Biochemist: What is the target, and where is its site?

Structural biologist: It is a DUF2249 domain-containing protein from Sulfurovum sp., possibly just one domain of it. The site is mostly helical, with hydrophobic side chains among polar and charged ones. All structures and binding effects here are computed predictions, not measurements.

Biochemist: The target's sequence is MIKIPLDARELEHPIPLQLAIGYLQKMSQEEYLYMLHRKRPVPLIELAKEKGFICLVEKDKQEVWHILISKNQEINLEELMDV

The starting binder, a nanobody, is QVQLVESGGGLVQAGGSLRLSCAASGSISNFWGVGWYRQAPGKQRELVAAIISGGTKVYADSVKGRFTLSRDNAKNTVYLQMNSLKPEDTAVYYCNVFPDDAYWGQGTQVTVSS

How do they meet?

Structural biologist: Numbering sequentially along each chain, the binder's CDR1 reaches target Ile21, Leu24, Gln25, Leu47, Lys51 and Phe53. CDR2 meets target His13, Leu17, Pro43, Glu46 and Glu50, while CDR3 lies against target Ile21 and Gln25.

Biochemist: The first design changes the binder by Trp32Leu, Ser53Tyr and Gly54Thr. What happens?

Structural biologist: It is a much poorer predicted binder. In the starting design, CDR1's Trp32 covers target Ile21, Leu24, Gln25, Leu47, Lys51 and Phe53. In CDR2, Ser53 hydrogen-bonds to target Glu50, which Gly54 grazes. The new placement is uncertain, but leucine may cover too little while the other substitutions add crowding.

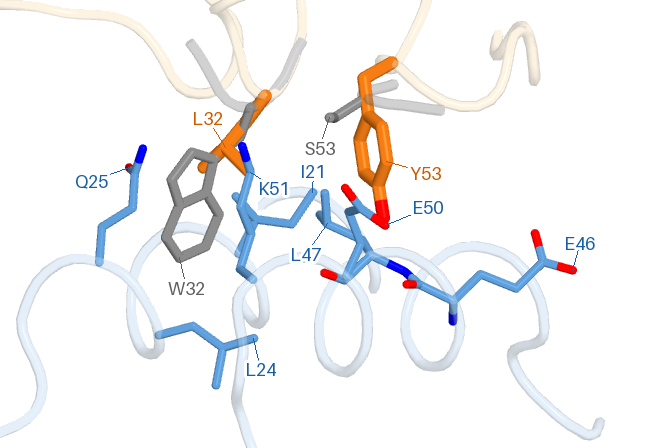
Trp32Leu and Ser53Tyr appear with old side chains gray and new ones orange, near target residues in blue, including Ile21, Leu47 and Glu50. Here and below, any dashes link polar atoms that lie close in one sampled model; some don't hold up in repeat predictions, and the text doesn't count them.

Biochemist: What about Gly54Ala, Tyr59Phe and Phe98Arg?

Structural biologist: The calculation strongly disfavors them and yields no reliable complex. Binder Tyr59 in CDR2 makes a backbone hydrogen bond to target His13, which phenylalanine could in principle keep. CDR3's Phe98 rests on target Ile21, so charged arginine beside that hydrocarbon is a plausible culprit.

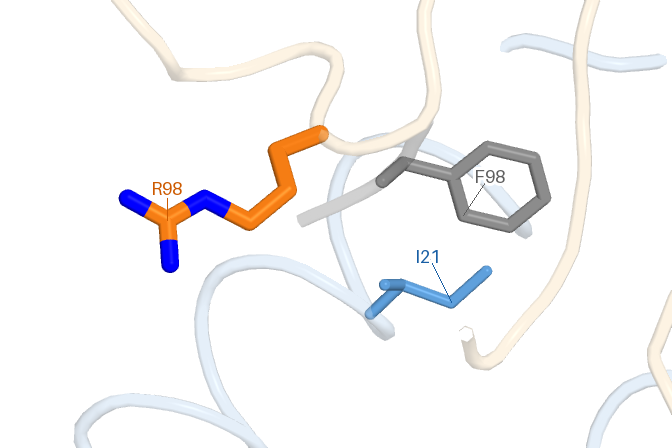
Phe98Arg is overlaid on the earlier pose beside target Ile21.

Biochemist: And Asn30Glu with Ile52Asp?

Structural biologist: They are predicted to diminish binding sharply. Binder Asn30 in CDR1 only brushes target Lys51, while CDR2's Ile52 sits against target Pro43. The new contacts are unclear, though burying aspartate there would probably cost it favorable interactions with water.

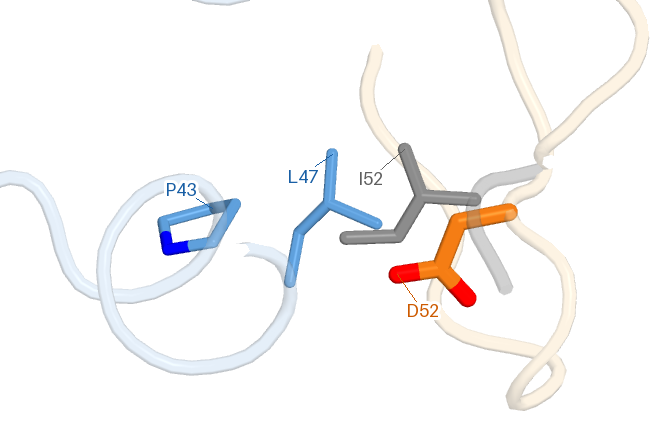
Ile52Asp is overlaid on the earlier pose near target Pro43 and Leu47.

Biochemist: How do Gly54Ala and Tyr59Gln fare?

Structural biologist: The pair is predicted to be neutral, so the starting design remains the running best. Binder Ala54 gains a backbone hydrogen bond to target Glu50, and Gln59 keeps the one to target His13. That bond evidently needs no aromatic ring, and Gly54Ala looks less responsible for the earlier loss.

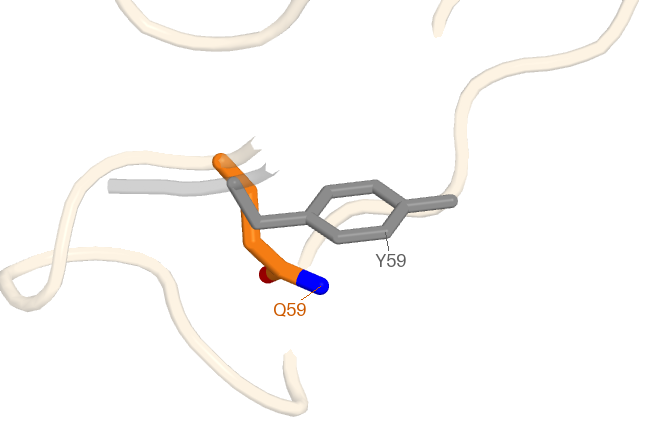
Tyr59Gln is shown with no target residue close enough to draw.

Biochemist: What do Phe31Tyr and Val58Tyr do?

Structural biologist: They give a poorer predicted binder. CDR1's Phe31 has only a glancing contact with target Lys51, whereas CDR2's Val58 fits against target Leu17 and Pro43. The variant's orientation is unresolved, but tyrosine may be too large for the valine's space.

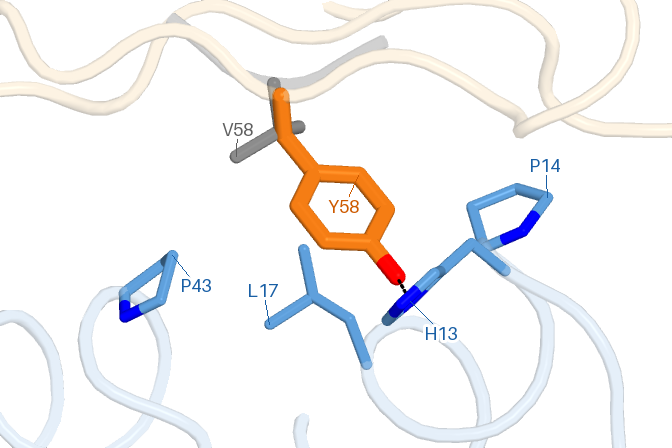
Val58Tyr appears with target His13, Pro14, Leu17 and Pro43.

Biochemist: Suppose the changes are Trp32Phe, Ser53Gly and Pro99Ala.

Structural biologist: That design is disfavored by the calculation. It shrinks the binder's broad Trp32 ring, removes the serine hydroxyl near target Glu50, and replaces CDR3's Pro99, which leans on target Gln25. With no dependable model of the new interface, I cannot separate those effects.

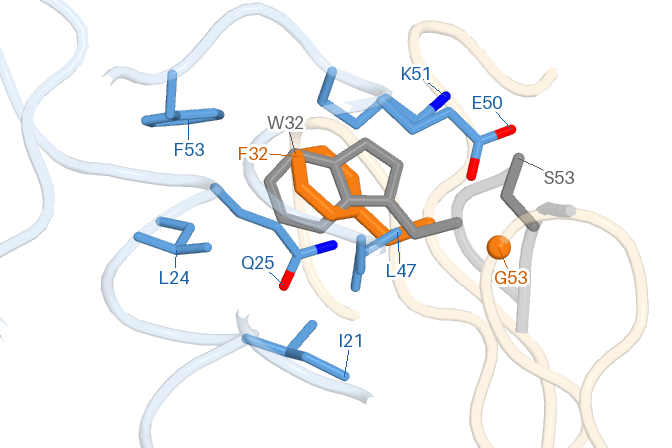
Trp32Phe and Ser53Gly are shown near target Ile21, Leu24, Glu50 and Phe53.

Biochemist: What of Ser53His, Phe98Trp and Pro99Tyr?

Structural biologist: Together they are predicted to be deleterious. Larger rings replace the binder's contacts with target Glu50, Ile21 and Gln25, respectively. Where they settle is uncertain, and this much bulk may keep the loops from seating.

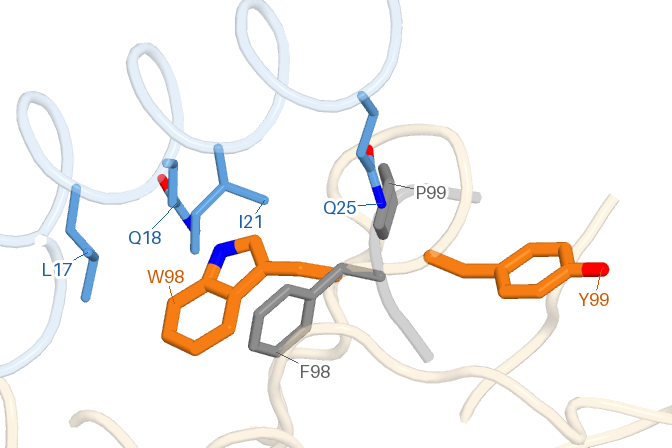
Phe98Trp and Pro99Tyr appear with target Leu17, Gln18, Ile21 and Gln25.

Biochemist: And Thr56Trp with Asp101Trp?

Structural biologist: These are predicted to diminish binding, and no clear arrangement emerges. CDR2's Thr56 both touches target Pro43 and hydrogen-bonds to target Glu46, while CDR3's Asp101 has no steady partner. Tryptophan probably cannot reproduce the small hydroxyl's geometry.

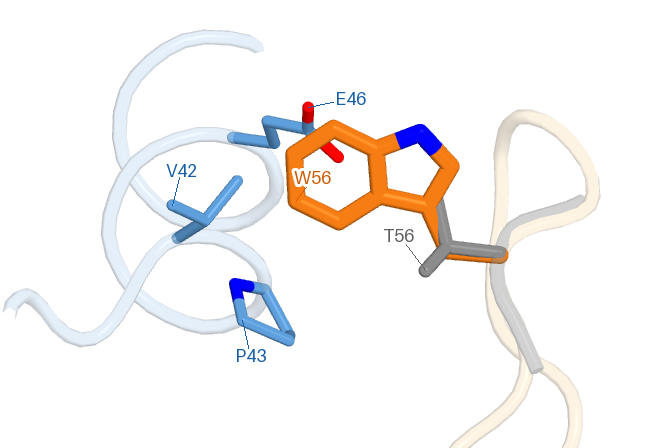
Thr56Trp is overlaid on the earlier pose near target Val42, Pro43 and Glu46.

Biochemist: How about Ser53Gly, Pro99Leu and Ala102Asn?

Structural biologist: This is a better predicted binder, and it becomes the running best. Binder Gly53 gives up the hydrogen bond to target Glu50, now just skimming it and target Leu47. Leu99 makes a backbone hydrogen bond to target Gln25, and CDR3's position 102 still has no steady contact. Binder Asn30 and Phe31 gain backbone bonds to target Lys51, and Phe98 now also presses on target Gln25.

Biochemist: Which change deserves the credit?

Structural biologist: None is isolated. Replacing proline frees a backbone NH, and glycine may let the loops settle closer. Yet the disfavored design with Trp32Phe had glycine at 53 and lacked that proline too, so context matters.

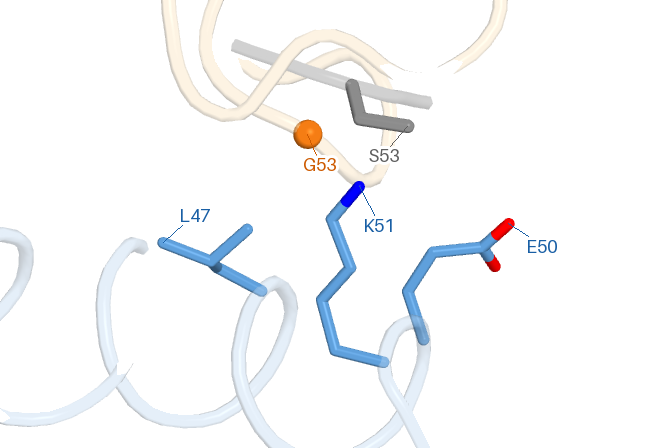
Ser53Gly is shown beside target Leu47, Glu50 and Lys51.

Biochemist: On that background, what do Trp32Asp, Gly53Val and Thr56Met do?

Structural biologist: They are predicted to be highly deleterious, leaving the docking uncertain. Aspartate replaces the binder ring covering the target's hydrophobic patch, valine adds branching near target Glu50, and methionine lacks a hydroxyl for target Glu46. Any could contribute.

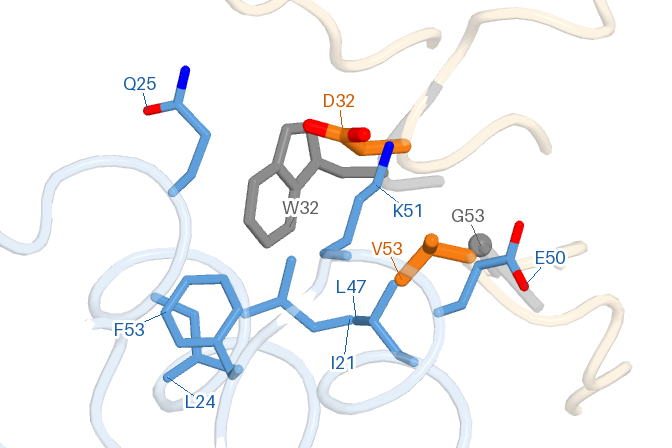
Trp32Asp and Gly53Val are overlaid on the earlier pose near target Ile21, Leu47, Glu50 and Phe53.

Biochemist: What about Gly55Arg and Thr56Ser?

Structural biologist: The calculation strongly disfavors this pair, with no trustworthy placement. Binder Gly55 has no steady target contact, and serine retains the hydroxyl that Thr56 offers target Glu46. The old contacts do not explain the loss, though glycine may support CDR2's turn.

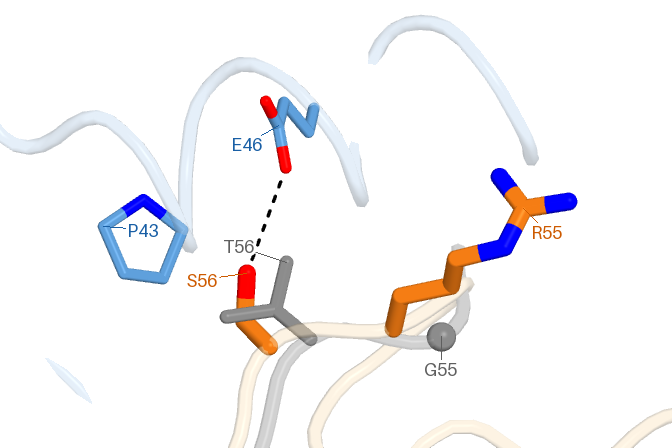
Thr56Ser and Gly55Arg appear with target Pro43 and Glu46.

Biochemist: And Trp32Phe, Gly54Arg and Asp101Gly?

Structural biologist: Those make a far poorer predicted binder, whose contacts cannot be assigned. Phenylalanine again offers the target less surface than binder Trp32. Arginine at 54 could in principle pair with nearby target Glu50, but may crowd the turn instead. Binder Asp101 has no stable contact to lose.

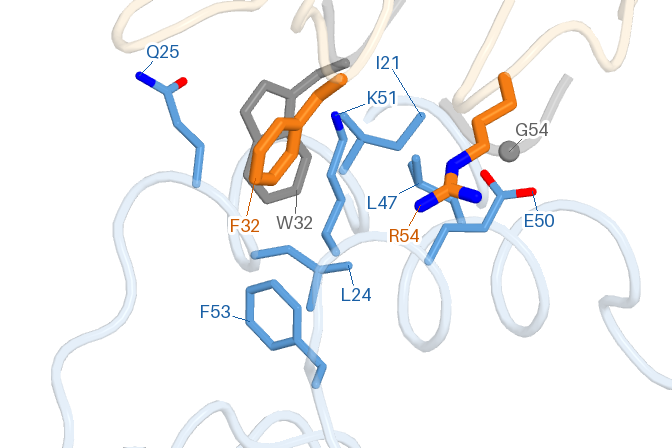
Trp32Phe and Gly54Arg are shown near target Ile21, Leu24, Glu50 and Lys51.

Biochemist: What happens with Thr56Ser and Asp101Gly?

Structural biologist: They are predicted to boost binding greatly, and both carry forward into the new running best. Binder Ser56 keeps threonine's contact with target Pro43 and its hydrogen bond to target Glu46. Gly101, like aspartate, has no steady partner. Binder Ile52 leaves target Pro43 and lies against target Leu17, Ile21 and Leu47.

Biochemist: Why such a large effect?

Structural biologist: The contacts do not really explain it. Losing a methyl group or a charge might help the loops settle. Both changes also occur in disfavored designs, which casts suspicion on their companions there: Gly55Arg, and Trp32Phe or Gly54Arg.

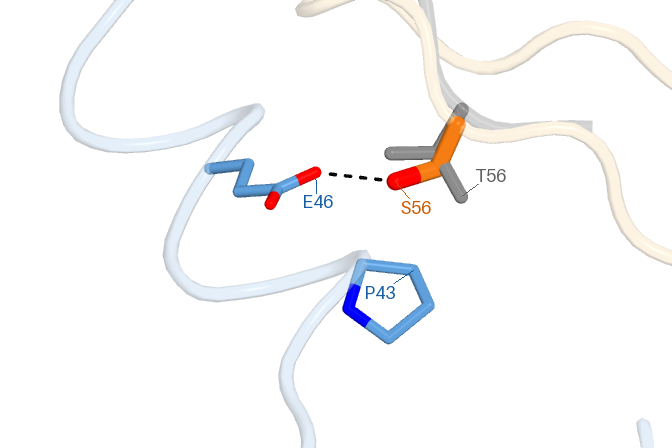
Thr56Ser is shown beside target Pro43 and Glu46.

Biochemist: From there, how do Val58Leu, Tyr59Asp and Leu99Ile fare?

Structural biologist: The calculation heavily disfavors them, and the binding geometry is indeterminate. Leucine may overfill the space binder Val58 occupies against target Leu17 and Pro43. The other changes could disturb the backbone bonds to target His13 and Gln25.

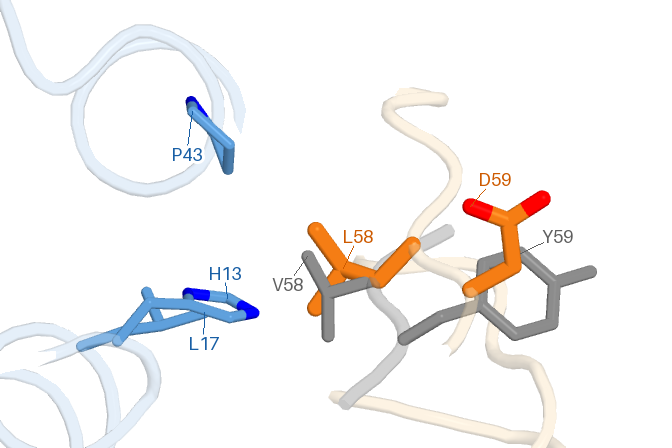
Val58Leu and Tyr59Asp appear with target His13, Leu17 and Pro43.

Biochemist: What about Asn30Lys, Ile52Pro and Phe98Tyr?

Structural biologist: Binding is predicted to diminish steeply, with no convincing fit. Lysine puts positive charge where binder Asn30 bonds to target Lys51. Proline may distort CDR2 and sacrifice Ile52's hydrophobic contacts. Tyrosine adds a hydroxyl where binder Phe98 lies against target Ile21, Gly22 and Gln25.

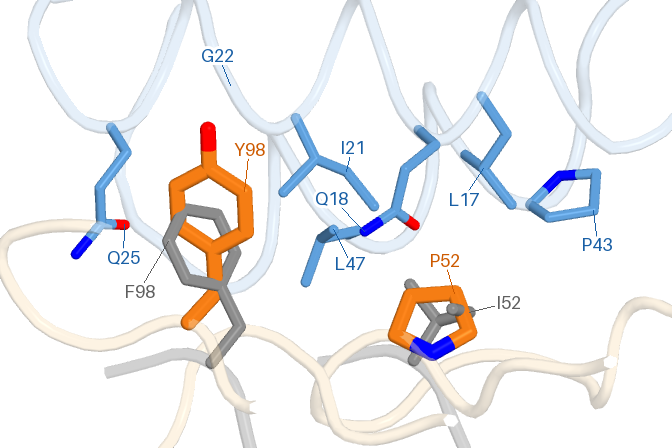
Ile52Pro and Phe98Tyr are shown near target Leu17, Ile21, Gly22 and Leu47.

Biochemist: And Asn30Tyr with Phe98Ser?

Structural biologist: That is a much poorer predicted binder. Its Tyr30 keeps the backbone bond to target Lys51, but Ser98 trades the ring's packing for a hydrogen bond to target Gln25. Also lost are the bonds from binder framework Tyr37 to target Gln18 and from Leu99 to target Gln25, plus Ile52's contact with target Ile21. This suggests the ring helps seat its neighbors.

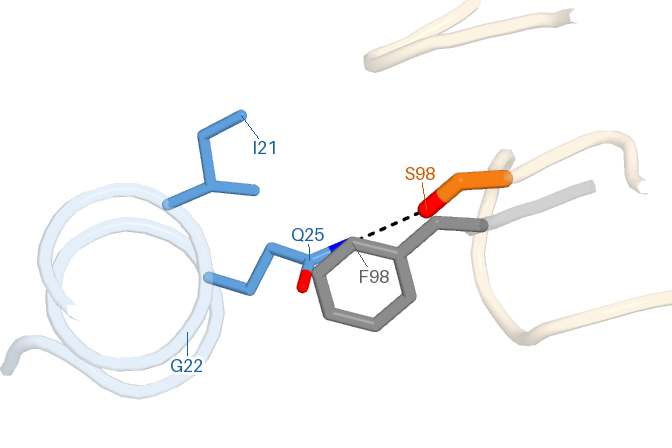
Phe98Ser appears with target Ile21, Gly22 and Gln25.

Biochemist: What do Gly53Arg, Gly54Glu and Phe98Met do?

Structural biologist: They are predicted to be severely deleterious, and the new contacts are unknown. Both binder glycines skim target Glu46 and Glu50, so long side chains may not fit, and glutamate could be repelled. Methionine stays hydrophobic but offers target Ile21 and Gly22 no flat face.

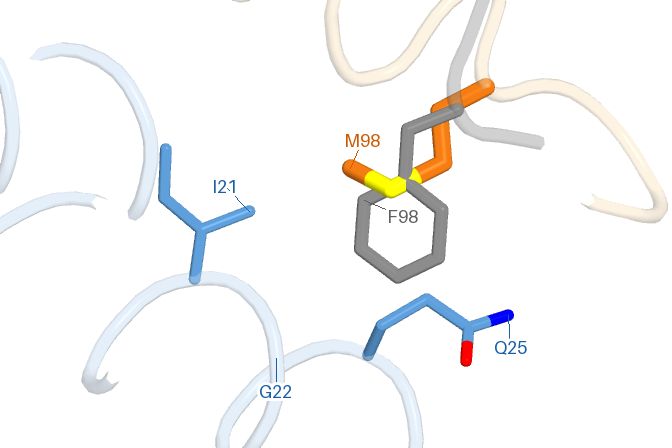
Phe98Met is overlaid on the earlier pose near target Ile21, Gly22 and Gln25.

Biochemist: How about Tyr59Leu, Phe98Gln and Leu99Ile?

Structural biologist: This design is strongly disfavored by the calculation. Binder positions 59 and 99 lose their backbone bonds and merely graze target His13 and Gln25, respectively. Gln98 only brushes target Ile21 and Gln25, where phenylalanine packs. The interface seems to loosen, though no single change can be blamed.

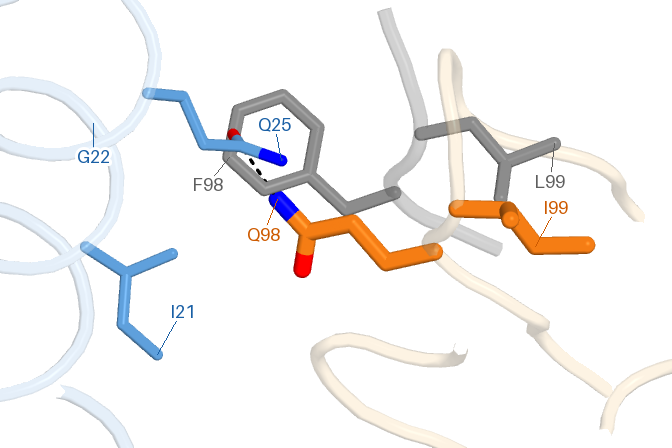
Phe98Gln and Leu99Ile are shown with target Ile21, Gly22 and Gln25.

Biochemist: Which design is best overall?

Structural biologist: The one carrying Ser53Gly, Thr56Ser, Pro99Leu, Asp101Gly and Ala102Asn. It is a far better predicted binder than the start, with a confidently modelled interface. Its sequence is QVQLVESGGGLVQAGGSLRLSCAASGSISNFWGVGWYRQAPGKQRELVAAIIGGGSKVYADSVKGRFTLSRDNAKNTVYLQMNSLKPEDTAVYYCNVFLDGNYWGQGTQVTVSS

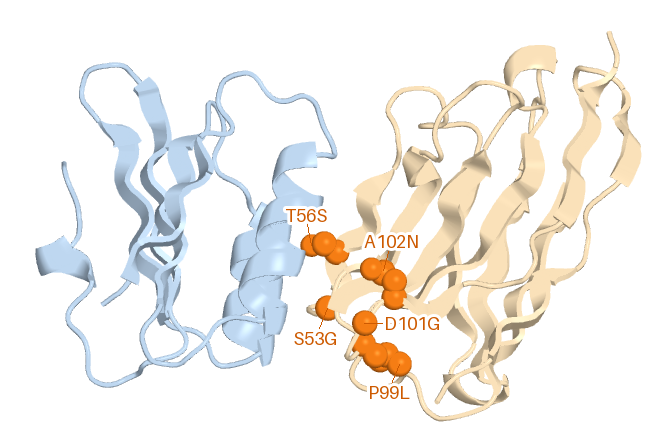
The final complex shows the target in pale blue, the binder in pale orange and the changed side chains as orange spheres.

Biochemist: So what does this target want from a binder?

Structural biologist: The predictions favor a hydrophobic center: binder Trp32 across target Ile21, Leu24, Leu47 and Phe53, and Phe98 over target Ile21, Gly22 and Gln25. Compact aliphatic side chains complete it, with binder Ile52 on target Leu17, Ile21 and Leu47, and Val58 on target Leu17 and Pro43. In the framework, binder Leu47 rests on target Pro14 and Tyr37 bonds to target Gln18, though neither is varied.

Around that center, they favor a small hydroxyl at binder 56 for target Glu46, and backbone bonds from binder 30 and 31 to target Lys51, 59 to target His13, and 99 to target Gln25. The best design has leucine at 99 and glycines at 53 through 55.

The predictions argue against bulk at binder 53 through 56 or 58, charge in the hydrophobic center, and replacing Trp32 or Phe98, even with another aromatic. Since the changes always come in groups, these are inferred preferences rather than isolated effects.